# Mutating a minibinder against immunodominant antigen B

The target is immunodominant antigen B from Jeotgalicoccus.

Target sequence: MNMHKLVKVLASAGIAATVVTSTQIADSNDGMNTVEAAESKSSNYKYEGDTGYGDGNFLLNDALIKTLEEDGDLAFNGHTIEASEADYEKRADTEYETTKEHDQKFTLYDGTATKVVFPIQEEMLSIDEVTEAYGDDYEIEESKKGKFETYVFKLGDQKKNTDKNIIAFKVEDSYVTQVTIGYSKSY

Starting binder sequence: QRYRLNDDEDAIHGGLTLEEFLNYLDYYEFKFMPLYYRRRQQGPTAELEQEIEDLREDYEEFLREYRQ

Predicted complex (target, then binder):
Amino acid sequence: MNMHKLVKVLASAGIAATVVTSTQIADSNDGMNTVEAAESKSSNYKYEGDTGYGDGNFLLNDALIKTLEEDGDLAFNGHTIEASEADYEKRADTEYETTKEHDQKFTLYDGTATKVVFPIQEEMLSIDEVTEAYGDDYEIEESKKGKFETYVFKLGDQKKNTDKNIIAFKVEDSYVTQVTIGYSKSY
Amino acid sequence: QRYRLNDDEDAIHGGLTLEEFLNYLDYYEFKFMPLYYRRRQQGPTAELEQEIEDLREDYEEFLREYRQ
């Protein structure tokens, strides 16, 4: 049965088949995007596809981290993310909307994304791996209903903290399950 | 449809601000998503259906607390 072979691949790697297409494209692109400029005049990072069936290792990639630190162009599925509190505050009085591309949810103000929220596969990316890559200068926000803790990183050397780009990791049992890039009043 | 909730950022519902409530909706959505994906790909099993039912009960309890 061709269905048996297809189901076996999808069942044993069903999430991985979708994720392999999406995550491998993202992994392949991040090296090419950052290495082509010998002096690296600007950082950028582009992710395409689903995140929720992947191991989240792209979040540990130096190219993504440097893009956030240096305020480069970070994009998910065609949406550039303006990821600081200041980026939100410039736009907070406009009408906002949410949209989905793949399994990412974007918050847009006047067509500009200031926040993206997305899942990753459970029990793959530990908070220890995150703090090893992002450092120890984070804040923890405990959920009011006790379901998770969120580790919030403000990245870069900008003078004002409100100009720093934000990435936040929602953690359950020492593993990341969900990620927010951008400003949120609550994580 | 969550667009209607954008008008009242400071409202408190069941001890949550509007943004905290939306944050919990994302939390539950992303907890359900992999379970539904496994069911579609591998078919239902008793264990998987129990996981979904337990999460549904948790979610419904959350909604009841929030609506009160």

All structures here, and all gains, losses and neutral effects, are computed estimates rather than measurements.

## 1. D58R

In the binder's second helix, D58 forms a salt bridge with target K147. Given D58R, the model expects essentially unaltered binding, and the starting design stays. The pose shifts and R58 lies near the like-charged K147, while binder L5 and Y24 gain contacts. These may offset the loss, or the bridge may contribute little.

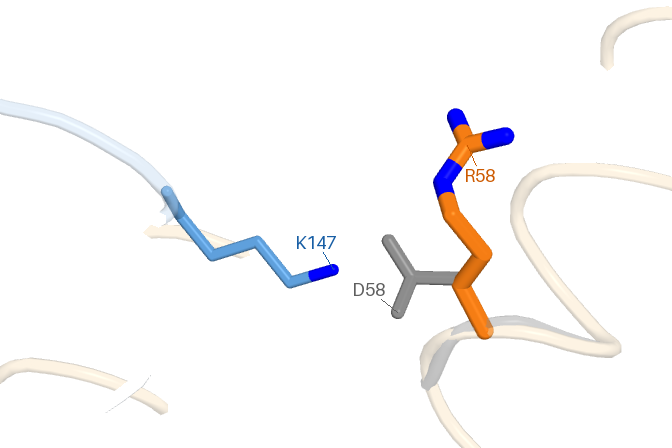
D58R near target K147, with the old binder laid onto the new pose, the old side chain gray, the new one orange and the target residue blue. The close-ups each come from a single predicted structure, whose polar contacts are dashed; the text goes by what most predictions agree on, which may be fewer bonds.

## 2. Y28Q

Y28, in the binder's first helix, only grazes target K147. Y28Q is predicted to weaken binding and is dropped. Q28 makes no lasting contact, and the shifted pose loses the bridge from binder D58 to K147. Since that bridge seemed dispensable in candidate 1, the tyrosine may instead help position the helices.

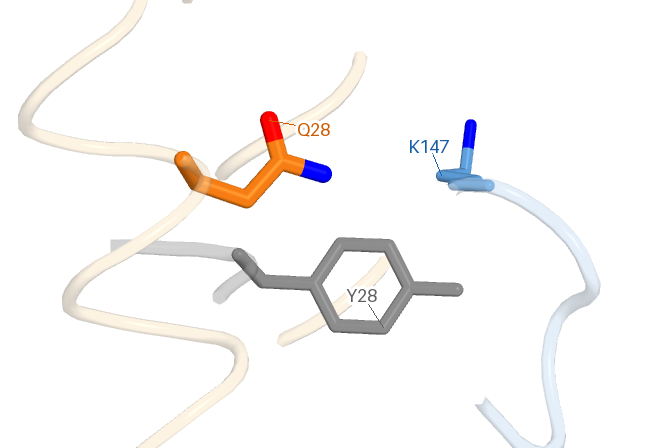
Y28Q beside target K147.

## 3. E29R

Binder E29, in the first helix, forms salt bridges with target K100 and K105. Engineered into the starting design, E29R roughly preserves predicted binding and is not kept. R29 rests against K100 despite their like charges, and binder M33 leaves target Y53. These bridges apparently add little.

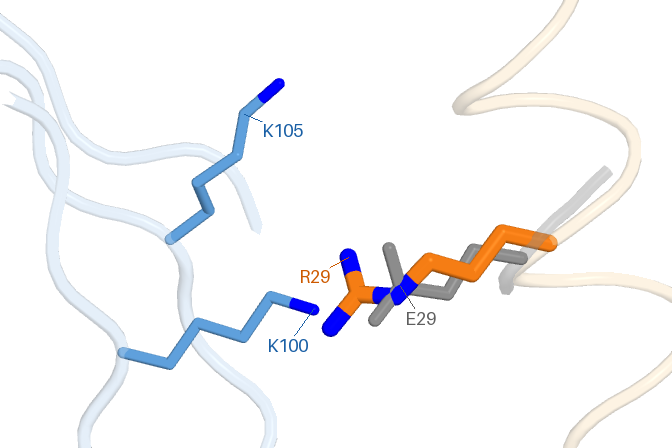
E29R with target K100 and K105.

## 4. N23R

In the first helix, binder N23 hydrogen-bonds to the backbone of target S186. The binder bearing N23R is predicted to stick far worse than the starting design and is discarded. No reliable pose emerges, so its contacts cannot be read. A long, positive side chain plausibly suits this lysine-rich part of the target poorly.

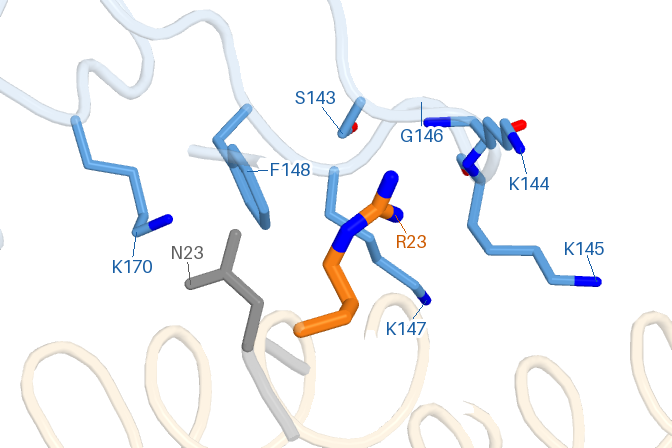
N23R laid onto the earlier design's pose, with target S143 through F148 and K170.

## 5. F30K and Q42Y

Both mutations lie in the binder's first helix. F30 packs against target K105, V117, F118, P119 and Q178, while binder Q42 has no stable contact. The predicted outlook is strongly negative, and the pair is rejected. The binder cannot be placed with confidence. A charge on a largely hydrophobic patch is a plausible cause, but neither mutation is tested alone.

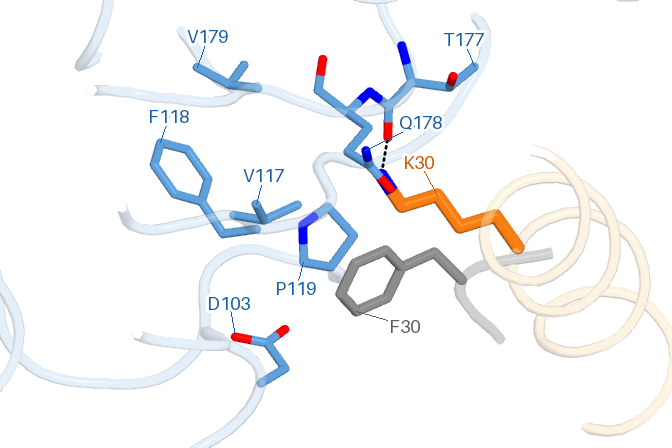
F30K among target residues including V117, F118, P119 and Q178.

## 6. Y3I

Y3, in the binder's N-terminal strand, has no lasting contact with the target. Given Y3I, the model expects improved binding, and this becomes the best design so far. I3 makes no lasting contact either. As the pose shifts, binder M33 reaches target G52 and binder D26 stops packing against target K105. The contacts do not clearly explain the gain.

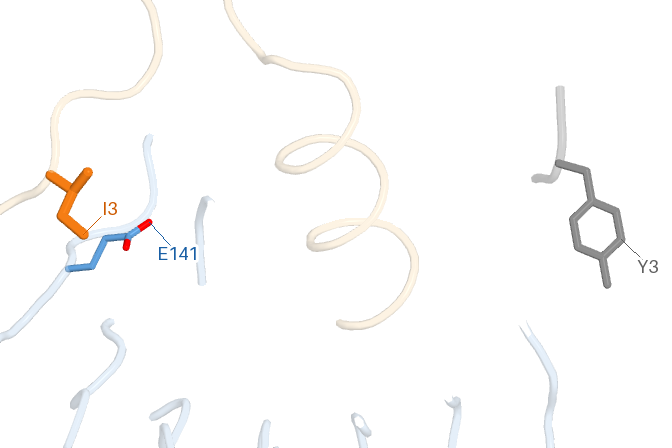
Y3I near target E141, with the old binder laid onto the new pose.

## 7. E29D

This mutation shortens the binder side chain that bridges to target K100 and K105. E29D is predicted to leave binding about unchanged and is not adopted. D29 keeps the charge but loses both bridges, probably for lack of reach. As with E29R, they appear dispensable.

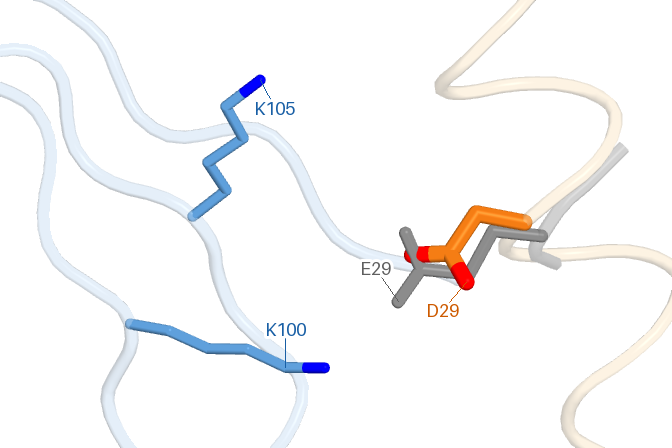
E29D with target K100 and K105.

## 8. E19N and Y27W

In the first helix, binder E19 forms a salt bridge with target K115, hydrogen-bonds to S184 and the K185 backbone, and lies against K185. Binder Y27 rests on target K147, F148 and E172. Engineered into the best design so far, the pair tightens predicted binding, and both mutations are carried forward.

N19 retains only the packing against K185. W27 keeps the tyrosine's partners, adds target K170 and Q178, and hydrogen-bonds to E172 and, through its backbone, Q178. Binder N23 trades its bond to the target S186 backbone for one to K170. The larger ring, with its NH donor, may fit this surface better, although the gain belongs to the pair.

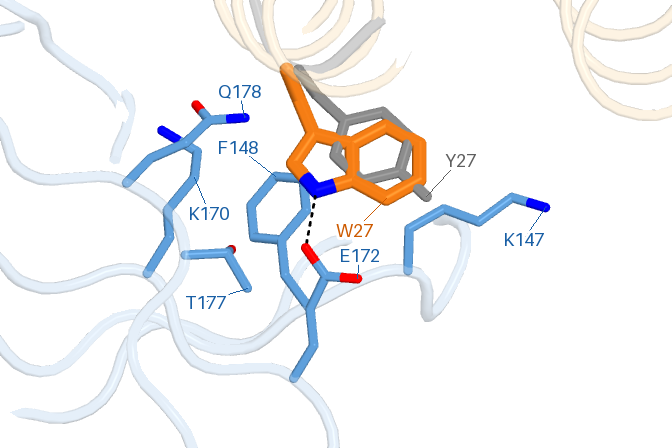
Y27W with target K147, F148, K170, E172, T177 and Q178, the old binder laid onto the new pose.

## 9. N6Y

N6 sits in a binder loop without a steady partner on the target. The binder bearing N6Y is expected to stick about as well as the best design so far, which stays. Y6 merely brushes target N2, and binder E9 leaves target K185. The ring seems to find little to rest against.

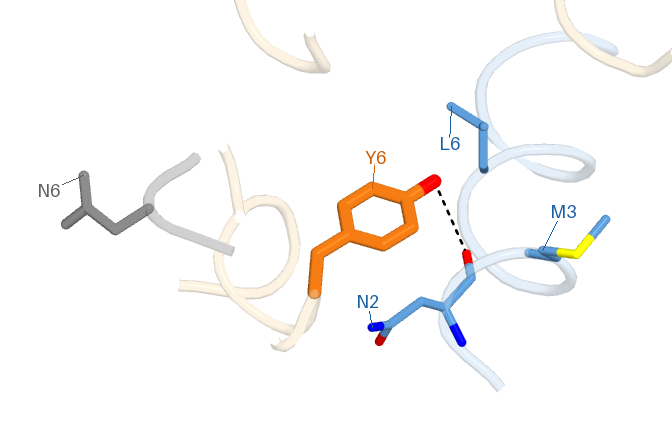
N6Y near target N2, M3 and L6, with the old binder laid onto the new pose.

## 10. P34T

P34 lies within the binder's first helix and makes no sustained target contact. The predicted outlook for P34T is positive, and it joins the best design so far. T34 packs against target P119, and its backbone hydrogen-bonds to Q121. A turn away, binder Y37 gains target G52 and D103. Proline lacks the backbone NH that helices rely on, so replacing it may let this stretch settle against the target.

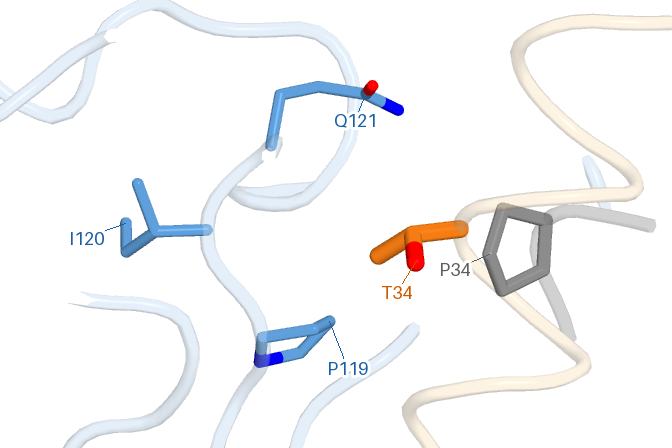
P34T with target P119, I120 and Q121.

## 11. I3Y and N19A

Binder I3 now grazes target I140, and binder N19 lies against target K185. Given I3Y and N19A, the model expects much the same binding, so neither is kept. Y3 has no stable contact, A19 still meets K185, and binder T34 loses its bond to target Q121. A small side chain seems sufficient at position 19.

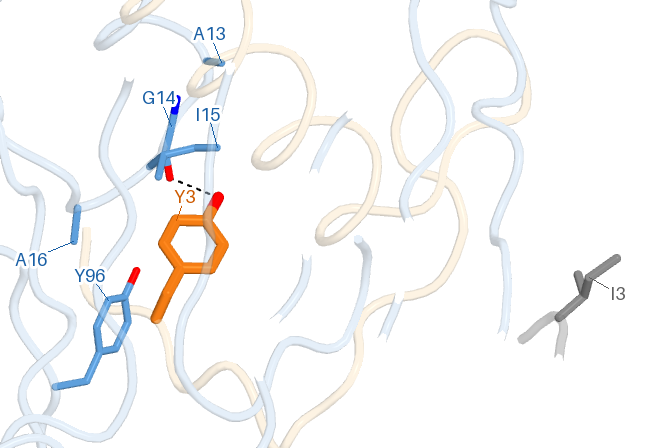
I3Y with target A13 through A16 and Y96, the old binder laid onto the new pose.

## 12. I3Y

This candidate changes only binder I3, with its glancing contact to target I140. I3Y is predicted to leave binding about the same, and isoleucine stays. Y3 finds no steady partner, and binder Y59 leaves target L10. The earlier advantage of isoleucine may therefore depend on the surrounding sequence or pose.

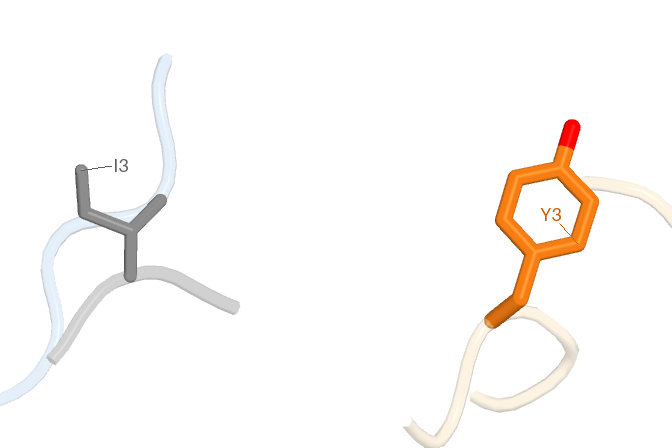
I3Y, with the old binder laid onto the new pose and no target residue close enough to draw.

## 13. T34L

Binder T34 touches target P119 and bonds through its backbone to Q121. Built into the best design so far, T34L preserves modelled binding and is not retained. L34 lacks the hydrogen bond but lies against target G52, P119, I120 and Q121. That two such different residues serve equally suggests that removing proline matters more than adding a hydroxyl.

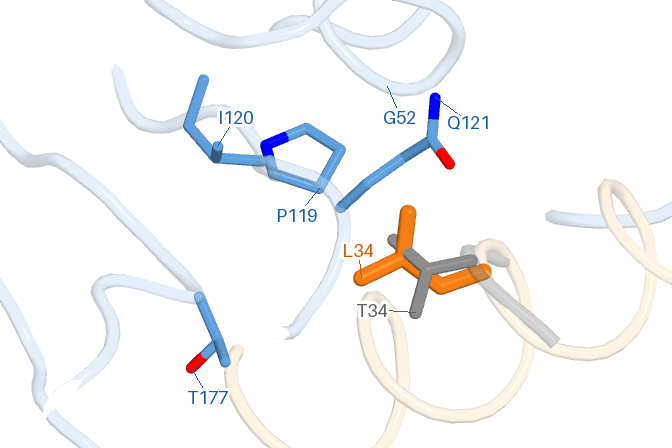
T34L with target G52, P119, I120, Q121 and T177.

## 14. N19A and F30S

Binder N19 meets target K185, while binder F30 covers target V117, F118, P119 and Q178. The binder bearing both mutations is predicted to stick about as well as the best design so far, which stands. A19 keeps its contact, and S30 touches P119 and hydrogen-bonds to Q178. Binder D7 and D26 gain polar contacts with target K185 and Q178, respectively, while binder T34 loses its contacts. The new polar interactions may compensate for the lost packing.

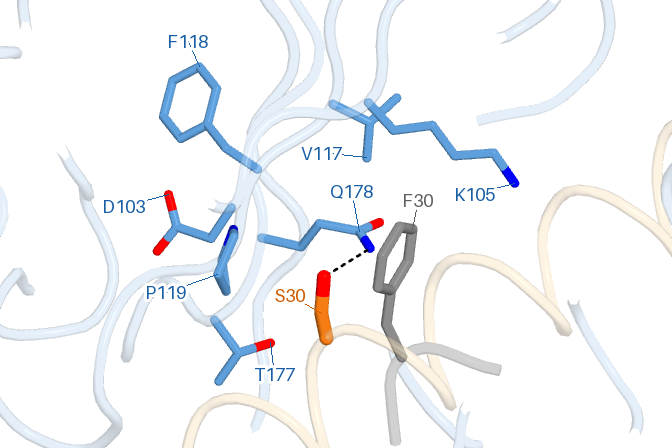
F30S among target residues including V117, F118, P119 and Q178.

## 15. N6F and W27V

Binder N6 lightly brushes target E141, K185 and S186. Binder W27 engages target K147, F148, K170, E172 and Q178. The computed outlook is strongly negative, and both mutations are dropped. F6 has no lasting contact, V27 reaches only F148 and K170, and binder N23 loses its bond to K170. Because a similar ring was tolerated at position 6, losing tryptophan's packing and hydrogen bonds is the likelier cause, though it is not isolated.

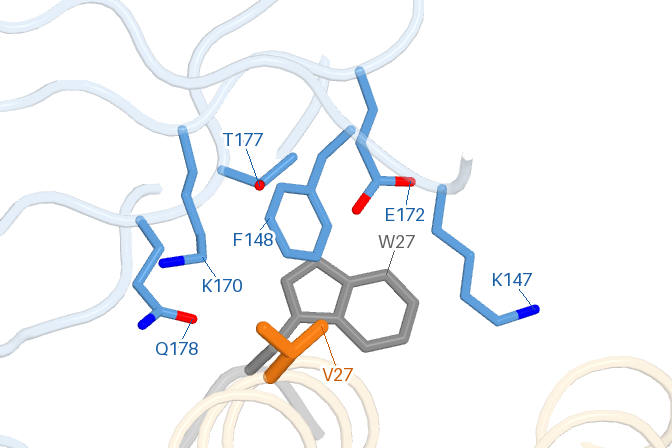
W27V with target K147, F148, K170, E172, T177 and Q178.

## 16. F30S

Here the only change removes the binder's ring from target V117, F118, P119 and Q178. Given F30S, the model expects little change in binding, and phenylalanine stays. S30 again touches P119 and hydrogen-bonds to Q178, which also bonds to the backbone of binder D26. The ring thus seems replaceable, so candidate 5 more likely suffered from what it introduced than from losing phenylalanine.

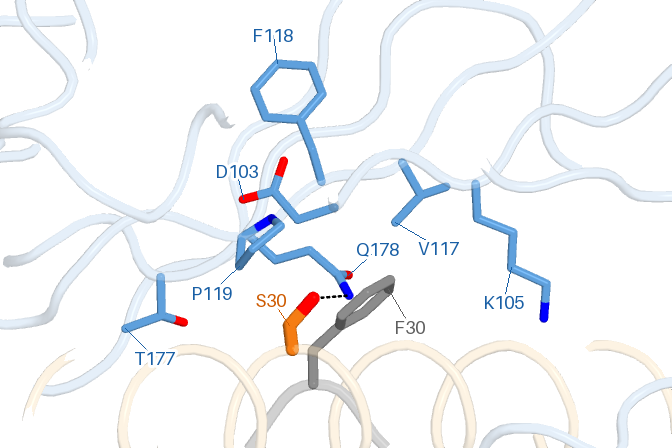
F30S with target D103, K105, V117, F118, P119, T177 and Q178.

## 17. L5P

L5 occupies a binder loop and has no persistent target contact. L5P is predicted to leave binding essentially unchanged and is not kept. P5 also lacks a partner, and binder Y59 loses its contact with target L10. This loop probably accommodates proline more easily than a helix does.

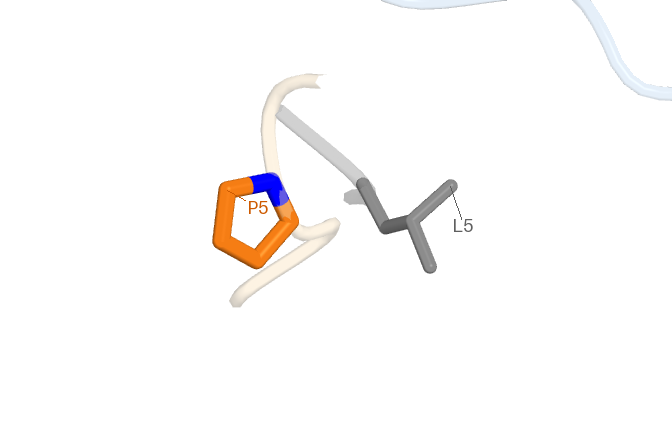
L5P, with the old binder laid onto the new pose and no target residue close enough to draw.

## The resulting design

The best design overall is candidate 10, which carries Y3I, E19N, Y27W and P34T. It is predicted to bind far better than the start, and its interface is modelled with confidence.

Final sequence: QRIRLNDDEDAIHGGLTLNEFLNYLDWYEFKFMTLYYRRRQQGPTAELEQEIEDLREDYEEFLREYRQ

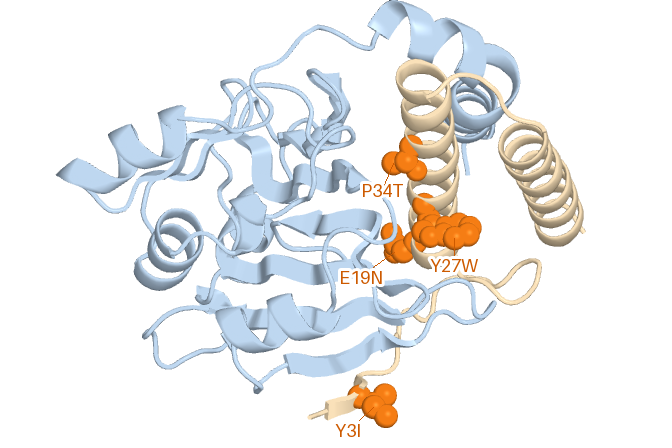
The whole final complex, with the target pale blue, the binder pale orange and side chains that differ from the start as orange spheres.

## What this target wants from a binder

The predictions favor an interface built on the binder's first helix. They point to a large aromatic that can donate a hydrogen bond at position 27, facing target F148, K170, E172 and Q178, although this position changed only in paired mutations. They favor a compact, neutral polar residue at 23, tyrosine over glutamine at 28, and threonine or leucine at 34, against target P119. Binder position 30 accepts phenylalanine or serine, 19 accepts asparagine or alanine, and the salt bridges from 29 and 58 appear individually optional.

Other modelled contacts remain untested by mutation. Binder L16, E20, Y24 and E65 gather around the target loop containing K144 and K145, binder Y37 meets target Y53 and D103, and binder R2 and R4 pair with the acidic target strand around I140.

The predictions argue against arginine at binder position 23 and proline at 34 and, less certainly because each came with a second mutation, against valine at 27 and lysine at 30.